Client: The target is shikimate kinase from Clostridia bacterium BRH_c25: MDNSSKNIVLIGMPGCGKTTIGRLLAEKLGRKFIDIDSLIEMKAGCTISELFRQGEEHFRNMETEAVFALEREAASVIAAGGGIVKRAANLESLKKNGIIVFIDRSVKDITGDIDASTRPLLVKGTDRLVQLYAERYDLYRKYSDFAIKNEGKIMEAVENISNILIQGQLGGDSN

The starting nanobody is: DVQLQASGGGSVQAGGSLRLSCVASQNASLSLAAGWYRQVPGSQRERVALIIQDYPQYAGSVEGRFTISRDNAKNSIYLQMNNLKPEDSAVYYCRAFGSGSYWGQGTQVTVSS

This is the structural model for those sequences.
């Protein structure tokens, strides 16, 4: 009912700036910041990379469990992993008490900025990132309530999300 | 389902030019990401050029000589190859990135000294 109690959930490609933007947005709004990948690592006792070596399905199960554990969370900024959209149940759960914001950053800018060795799905270089983009872009658009472009100026992205949240209390199309 | 039709290969002397074309069927789109790859017998297929949204990227060995372009109205990509060298001889394949990875049949490029 009251949007001020809803979570703000950031989705997008690996390297789109979700964690950096999320921390700054949470600070600006005086809200708690939650990184789903960090929660998974804490529970597993190992890194995301190690979990992927044990099998992607195992990691996705842990990801979904972390998402369900957040259903009682309120008024938080949540950064979700790039593959969160691979299971509709994740987004259905996150939308129950959350506004989904897609951080749209071009593949060109991501490849110029990110350390691929820390992202399991990017270990195989540029072709893998392009394939992920082609597989997921429509899903990010489909599941998001709003989309924000990140053209490299992080504080502009933070301000744009803040402004959309104020205006989004009047209702809005995530188009 | 997805069909890519590559054409434009042929024989040329070193220093010459060729233009490759790749047309995708209506149920495939080259609008997000597509590219050209090449393969010499006995070697792995190597990336030559990509176009992602509107941004081309090139292998170092062809930068400055090759240009990738896209025509969304024709659902096509092209590879303009200038100043060809014998080491550019290979079978060239186009590729589309979508819900899966899709390849065209190859077109042979042969550059003689």
């Amino acid at each position: 009912m009251d949007n001020s109690s809803k979570n703000i959930v950031l989705i997008g490609m690996p390297g789109c700036g979700k964690t950096t933007i999320g921390r700054l947005l949470a600070e600006k709004l005086g809200r708690k910041f939650i990184d789903i990948d960090s929660l998974i690592e804490m529970k597993a006792g190992c890194t995301i990379s190690e979990l992927f070596r044990q099998g992607e399905e195992h990691f996705r199960n842990m990801e979904t469990e972390a998402v369900f554990a957040l259903e009682r969370e309120a008024a938080s900024v949540i950064a979700a992993g790039g593959g969160i959209v691979k299971r509709a149940a994740n987004l259905e759960s996150l939308k129950k008490n959350g506004i989904i914001v897609f951080i749209d950053r071009s593949v060109k800018d991501i490849t110029g900025d990110i350390d691929a060795s820390t992202r399991p799905l990017l270990v195989k270089g540029t072709d893998r990132l392009v394939q992920l983009y082609a597989e997921r872009y429509d899903l990010y658009r489909k599941y998001s309530d709003f989309a924000i472009k990140n053209e490299g100026k992080i504080m502009e992205a933070v301000e744009n999300i803040s402004n959309i949240l104020i205006q989004g209390q009047l209702g809005g199309d995530s188009n | 389902d997805v069909q890519l039709q590559a054409s434009g290969g042929g024989s040329v002397q070193a220093g010459g030019s060729l233009r490759l074309s790749c047309v995708a069927s209506q149920n495939a789109s080259l609008s997000l990401a597509a590219g050209w790859y090449r393969q010499v017998p006995g070697s792995q297929r190597e990336r030559v050029a990509l176009i992602i949204q509107d941004y081309p990227q090139y292998a170092g060995s062809v930068e400055g000589r090759f240009t990738i372009s896209r025509d969304n109205a024709k659902n096509s990509i092209y590879l303009q190859m200038n100043n060809l060298k014998p080491e550019d001889s290979a079978v060239y394949y186009c590729r589309a990135f979508g819900s899966g990875s899709y390849w065209g049949q190859g077109t042979q490029v042969t550059v003689s000294s």

Consultant: Every structure and binding outcome here comes from computation rather than experiment.

Client: With each chain numbered sequentially, the first trial is F97L, in the binder's CDR3. What happens?

Consultant: It is predicted to weaken binding. Phe97 rests against Val130 and Gln131 on a target helix. The variant cannot be placed reliably, but the smaller leucine probably covers that surface less well than a flat ring. The starting design remains the template, the best so far and the basis for the next change.

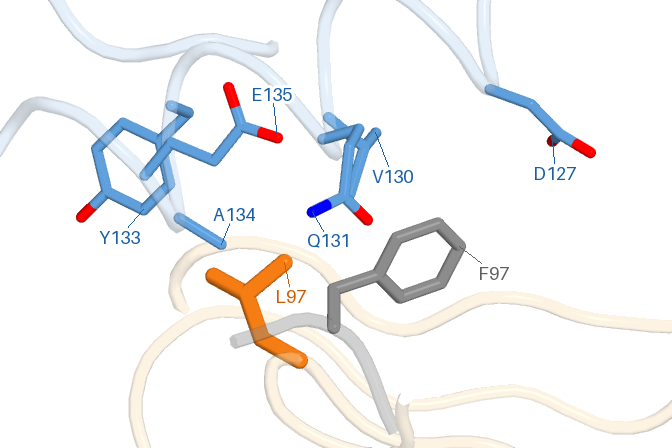
F97L is overlaid on the earlier pose near target Val130 and Gln131, with the old side chain gray, the new one orange and target residues blue. Each close-up shows one of several predicted models, with close polar atoms joined by dashes; some don't hold up in repeat predictions, and the text doesn't count them.

Client: What about Y55H+S99I, in CDR2 and CDR3?

Consultant: Predicted affinity is about the same, so the template stays. Tyr55 lies against target Lys108, whereas His55 finds no lasting partner. Ile99, like serine, only grazes target Gln131 and Glu135, and binder Leu32 shifts from target Tyr133 to Ala134. The Lys108 contact seems dispensable, unless the other differences offset its loss.

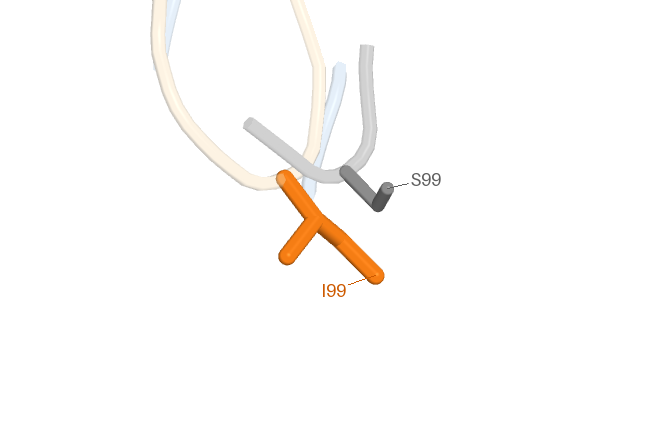
S99I is shown with no target residue near enough to draw.

Client: And I52L, in CDR2?

Consultant: It is expected to leave affinity essentially unchanged. Ile52 touches target Val107 and Val130, while Leu52 keeps Val107 and trades Val130 for Ile110 and Tyr133. Binder Gln53 and Tyr55 also reach target Val107, and binder Leu32 reaches target Ala134. This hydrophobic patch apparently accepts either isomer, and added contacts need not mean a better design. The template keeps isoleucine.

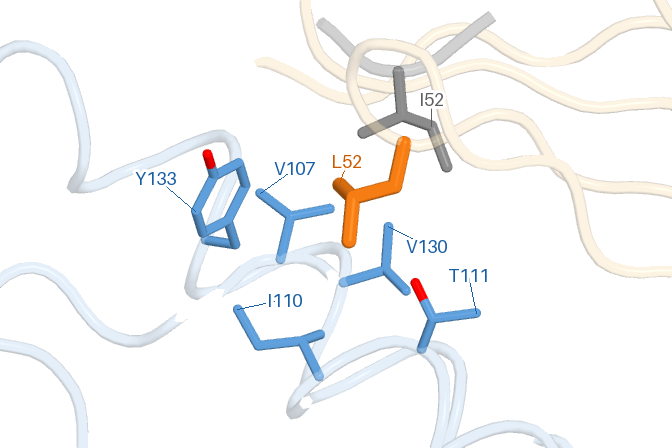
I52L appears among target Val107, Ile110, Val130 and Tyr133.

Client: How does L32N+L50Y, in CDR1 and CDR2, fare?

Consultant: Predicted affinity falls sharply. In the template, Leu32 leans on target Tyr133, and Leu50 just brushes target Thr126, Asp127 and Val130. No dependable arrangement emerges for the variant. Polar asparagine may sacrifice hydrophobic packing, or tyrosine may crowd the helix, but the trial cannot separate them.

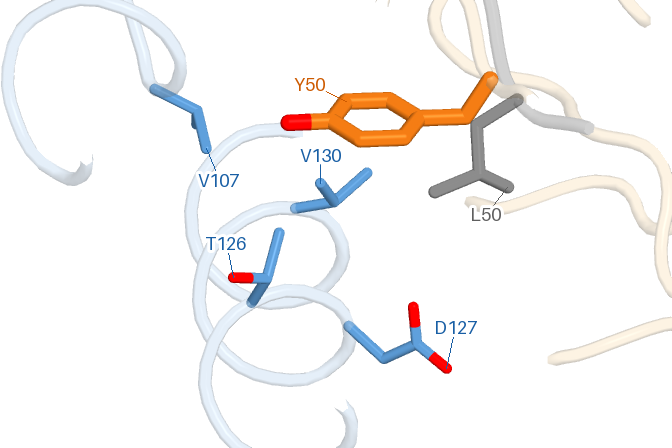
L50Y is shown with target Val107, Thr126, Asp127 and Val130.

Client: What comes of F97L+S101I, both in CDR3?

Consultant: The pair is predicted to destabilize the complex. Binder Ser101 scarcely reaches target Gln131, and the new side chains' contacts are uncertain. The result resembles F97L alone, suggesting that isoleucine at this edge cannot make up for the ring lost from target Val130 and Gln131.

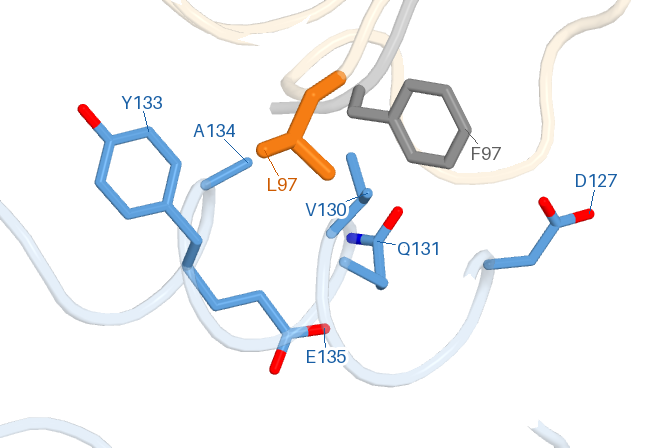
F97L is superimposed on the earlier pose beside target Val130, Gln131 and Ala134.

Client: What does Q53G+G98P do, in CDR2 and CDR3?

Consultant: It is expected to reduce affinity. Gln53 lies against target Tyr133 and hydrogen bonds to it, while the Gly98 backbone hydrogen bonds to target Gln131. How the variant sits is unclear. Glycine removes the side chain at 53, and proline restricts the backbone at 98 and removes its amide hydrogen, so either could be responsible.

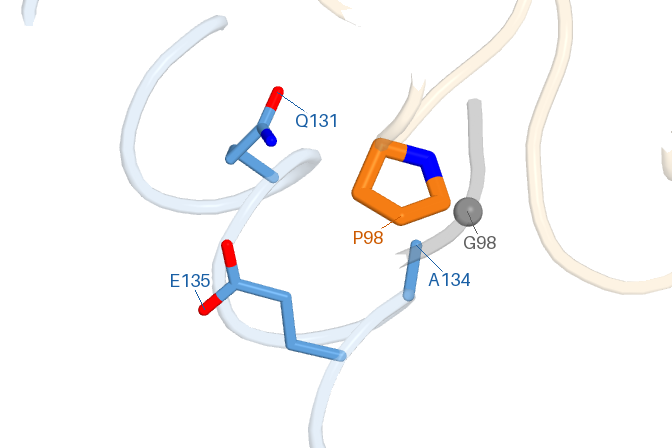
G98P is drawn with target Gln131, Ala134 and Glu135.

Client: And Q53H?

Consultant: That change is predicted to strengthen binding. His53 preserves the hydrogen bond and packing with target Tyr133 and adds contact with target Tyr137. An imidazole ring offers both polar atoms and a flat face, which plausibly suits two tyrosines a helical turn apart. This design becomes the template.

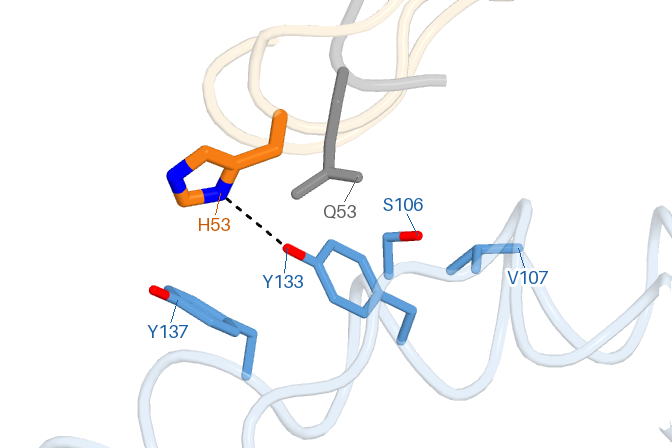
Q53H appears with target Ser106, Val107, Tyr133 and Tyr137.

Client: On that template, what is the effect of G98Y?

Consultant: Predicted affinity drops steeply. Gly98 supplies the backbone hydrogen bond to target Gln131, and with tyrosine there is no trustworthy picture of the complex. Since this change comes alone, the loss belongs to position 98. There may be no room for a ring, or the loop may need a backbone shape that glycine adopts most easily.

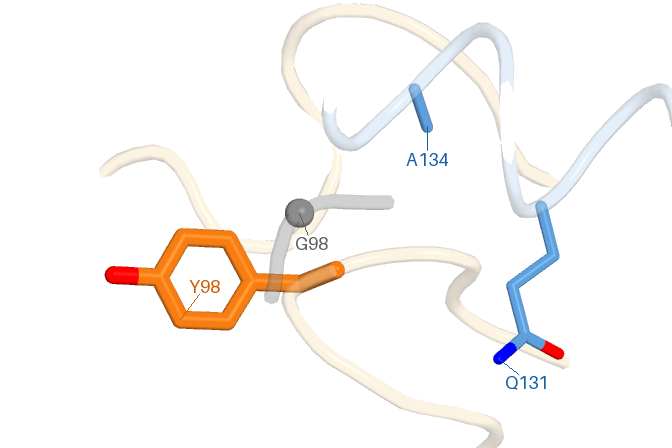
G98Y is shown beside target Gln131 and Ala134.

Client: How about I52D+G98T?

Consultant: Together they are predicted to weaken binding greatly. Ile52 now nestles among target Val107, Val130 and Tyr133, where burying aspartate's charge would probably be costly. Branched threonine could also disturb the backbone bond from binder position 98 to target Gln131. Both are inferences, as the variant's placement is unresolved.

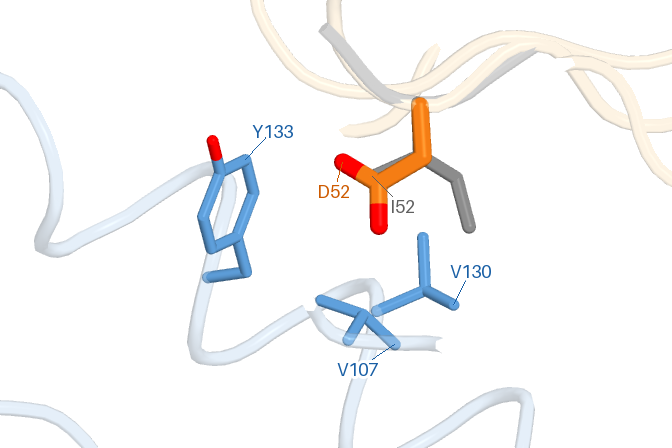
I52D is laid over the earlier pose among target Val107, Val130 and Tyr133.

Client: What happens with L50I+G98H?

Consultant: A large loss of affinity is expected. Leu50 only skims target Val130, and neither new residue can be located with confidence. Histidine may upset the glycine's approach to target Gln131, which would fit the G98Y result, although L50I could contribute too.

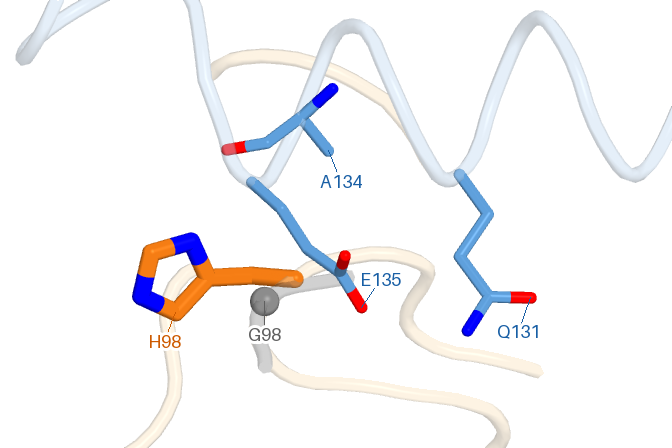
G98H is drawn near target Gln131, Ala134 and Glu135.

Client: And H53P?

Consultant: It is predicted to destabilize the complex severely. His53 engages target Tyr133 and Tyr137, whereas the proline variant has no well-defined fit. Proline's side chain cannot hydrogen bond and has little reach, and it may also distort CDR2. The template keeps histidine.

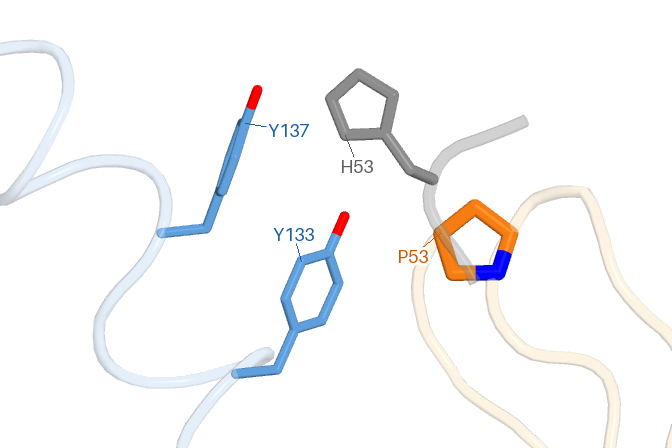
H53P appears beside target Tyr133 and Tyr137.

Client: What about A33L+R95N, in CDR1 and CDR3?

Consultant: Predicted affinity falls a long way. Arg95 forms a salt bridge with target Asp127, which short, neutral asparagine cannot reproduce. Ala33 lightly touches target Val130 and Ala134, where leucine might be too bulky. With two changes and no reliable structure for the variant, neither can take the blame alone.

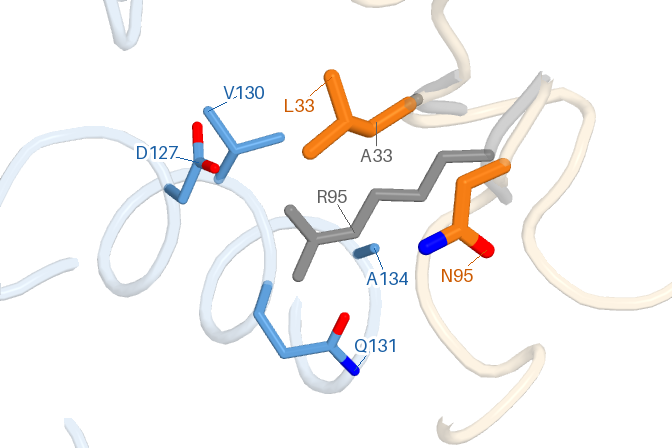
A33L+R95N is overlaid on the earlier pose with target Asp127, Val130, Gln131 and Ala134.

Client: How does I52V+S99K turn out?

Consultant: This pair is expected to enhance affinity. Val52 meets the same target residues as isoleucine, Val107, Val130 and Tyr133, and Lys99 remains at the fringe of target Gln131 and Glu135. Binder Tyr55 gains contact with target Ser106. These contacts do not clearly explain the result. Lysine might feel some attraction to Glu135, but no salt bridge appears. Both changes enter the template.

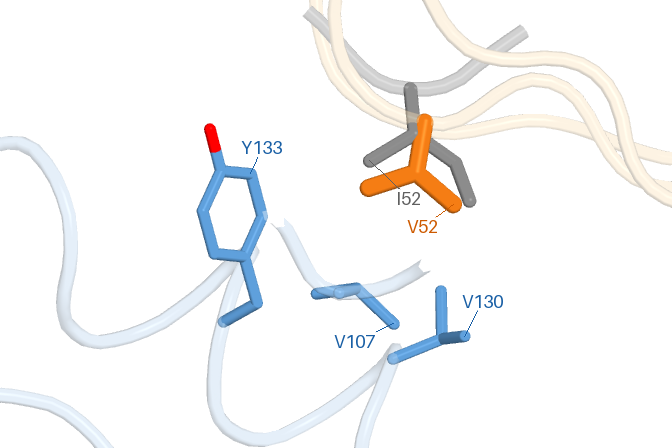
I52V is shown among target Val107, Val130 and Tyr133.

Client: What follows from H53R+G100R, in CDR2 and CDR3?

Consultant: Predicted affinity rises. Arg53 retains histidine's hydrogen bond to target Tyr133, lies along both Tyr133 and Tyr137, and adds a salt bridge to target Asp104. It also approaches target Lys149, a like charge that may offset some benefit. Arg100, like the glycine before it, hardly touches target Gln131. The salt bridge is a plausible explanation, though no trial isolates it. Both arginines are carried forward.

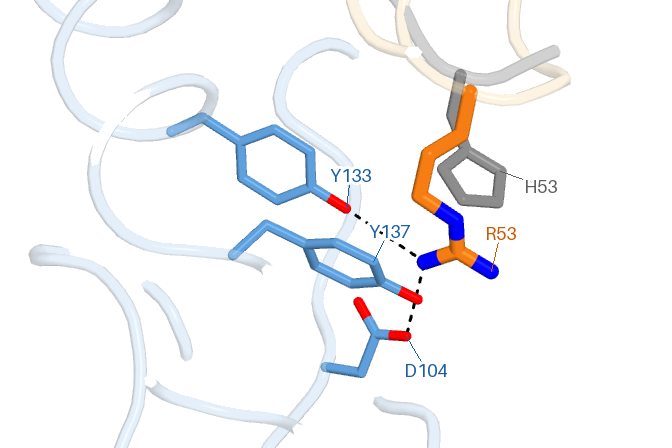
H53R is drawn with target Asp104, Tyr133 and Tyr137.

Client: And L32I+Y55W?

Consultant: The combination is predicted to weaken binding. Leu32 sits against target Ala134 and Tyr137 in this template, while Ile32 contacts Tyr133 and Ala134. Tyr55 rests on target Ser106, but Trp55 merely grazes target Val107. Binder Arg53 gains a hydrogen bond to target Tyr137, apparently too little to compensate for a poorer fit at one or both sites. Neither change is kept.

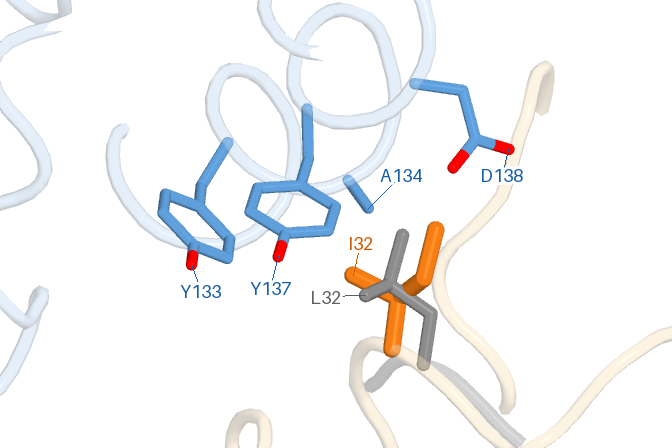
L32I appears with target Tyr133, Ala134, Tyr137 and Asp138.

Client: What does L50T+F97Y do?

Consultant: It is expected to reduce affinity substantially, so the template stands. Leu50 borders target Thr126 and Val130, and Phe97 covers target Val130 and Gln131. The variant's contacts cannot be established. Both changes put a hydroxyl into a previously nonpolar side chain near Val130, which may be costly without a hydrogen bond partner.

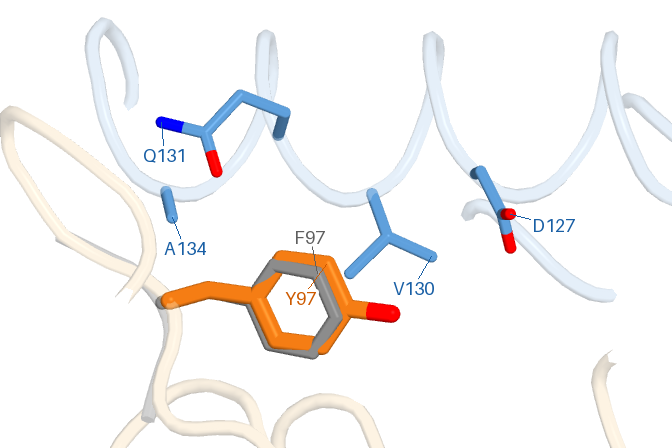
F97Y is shown near target Asp127, Val130, Gln131 and Ala134.

Client: Which design is best overall?

Consultant: The one carrying I52V+Q53R+S99K+G100R relative to the start. It is predicted to bind far more strongly than the starting nanobody, with moderate confidence in the modelled interface. Its sequence is: DVQLQASGGGSVQAGGSLRLSCVASQNASLSLAAGWYRQVPGSQRERVALIVRDYPQYAGSVEGRFTISRDNAKNSIYLQMNNLKPEDSAVYYCRAFGKRSYWGQGTQVTVSS

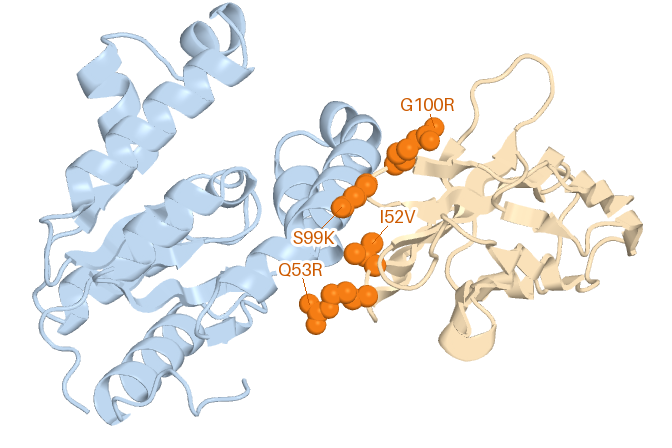
The whole final complex shows the target in pale blue and the binder in pale orange, with the I52V+Q53R+S99K+G100R side chains as orange spheres.

Client: So what does this target want from a binder?

Consultant: The predictions favor a hydrophobic center flanked by charged partners. In the center, they favor phenylalanine at binder position 97 against target Val130 and Gln131, an aliphatic residue at 52 against target Val130 and Tyr133, and leucine at 32 against target Ala134 and Tyr137. Gly98 adds its backbone hydrogen bond to target Gln131.

On one flank, target Asp127 takes salt bridges from binder Arg47 and Arg95 and a hydrogen bond from binder Tyr37, though the framework positions 37 and 47 go untested. On the other, binder position 53 does best with a flat, hydrogen bonding group against the target's tyrosines, and arginine also reaches target Asp104. Binder Tyr55 and Gln57 touch target Ser106 and Lys108 respectively, while binder positions 99 and 100 accept positive charges with little direct contact.

The predictions argue against replacing Gly98, putting leucine at 97 or putting proline at 53. Less certainly, because the evidence comes from paired changes, they disfavor a negative charge at 52, losing Arg95, extra bulk at 33 or 55, and replacing Leu32 or Leu50.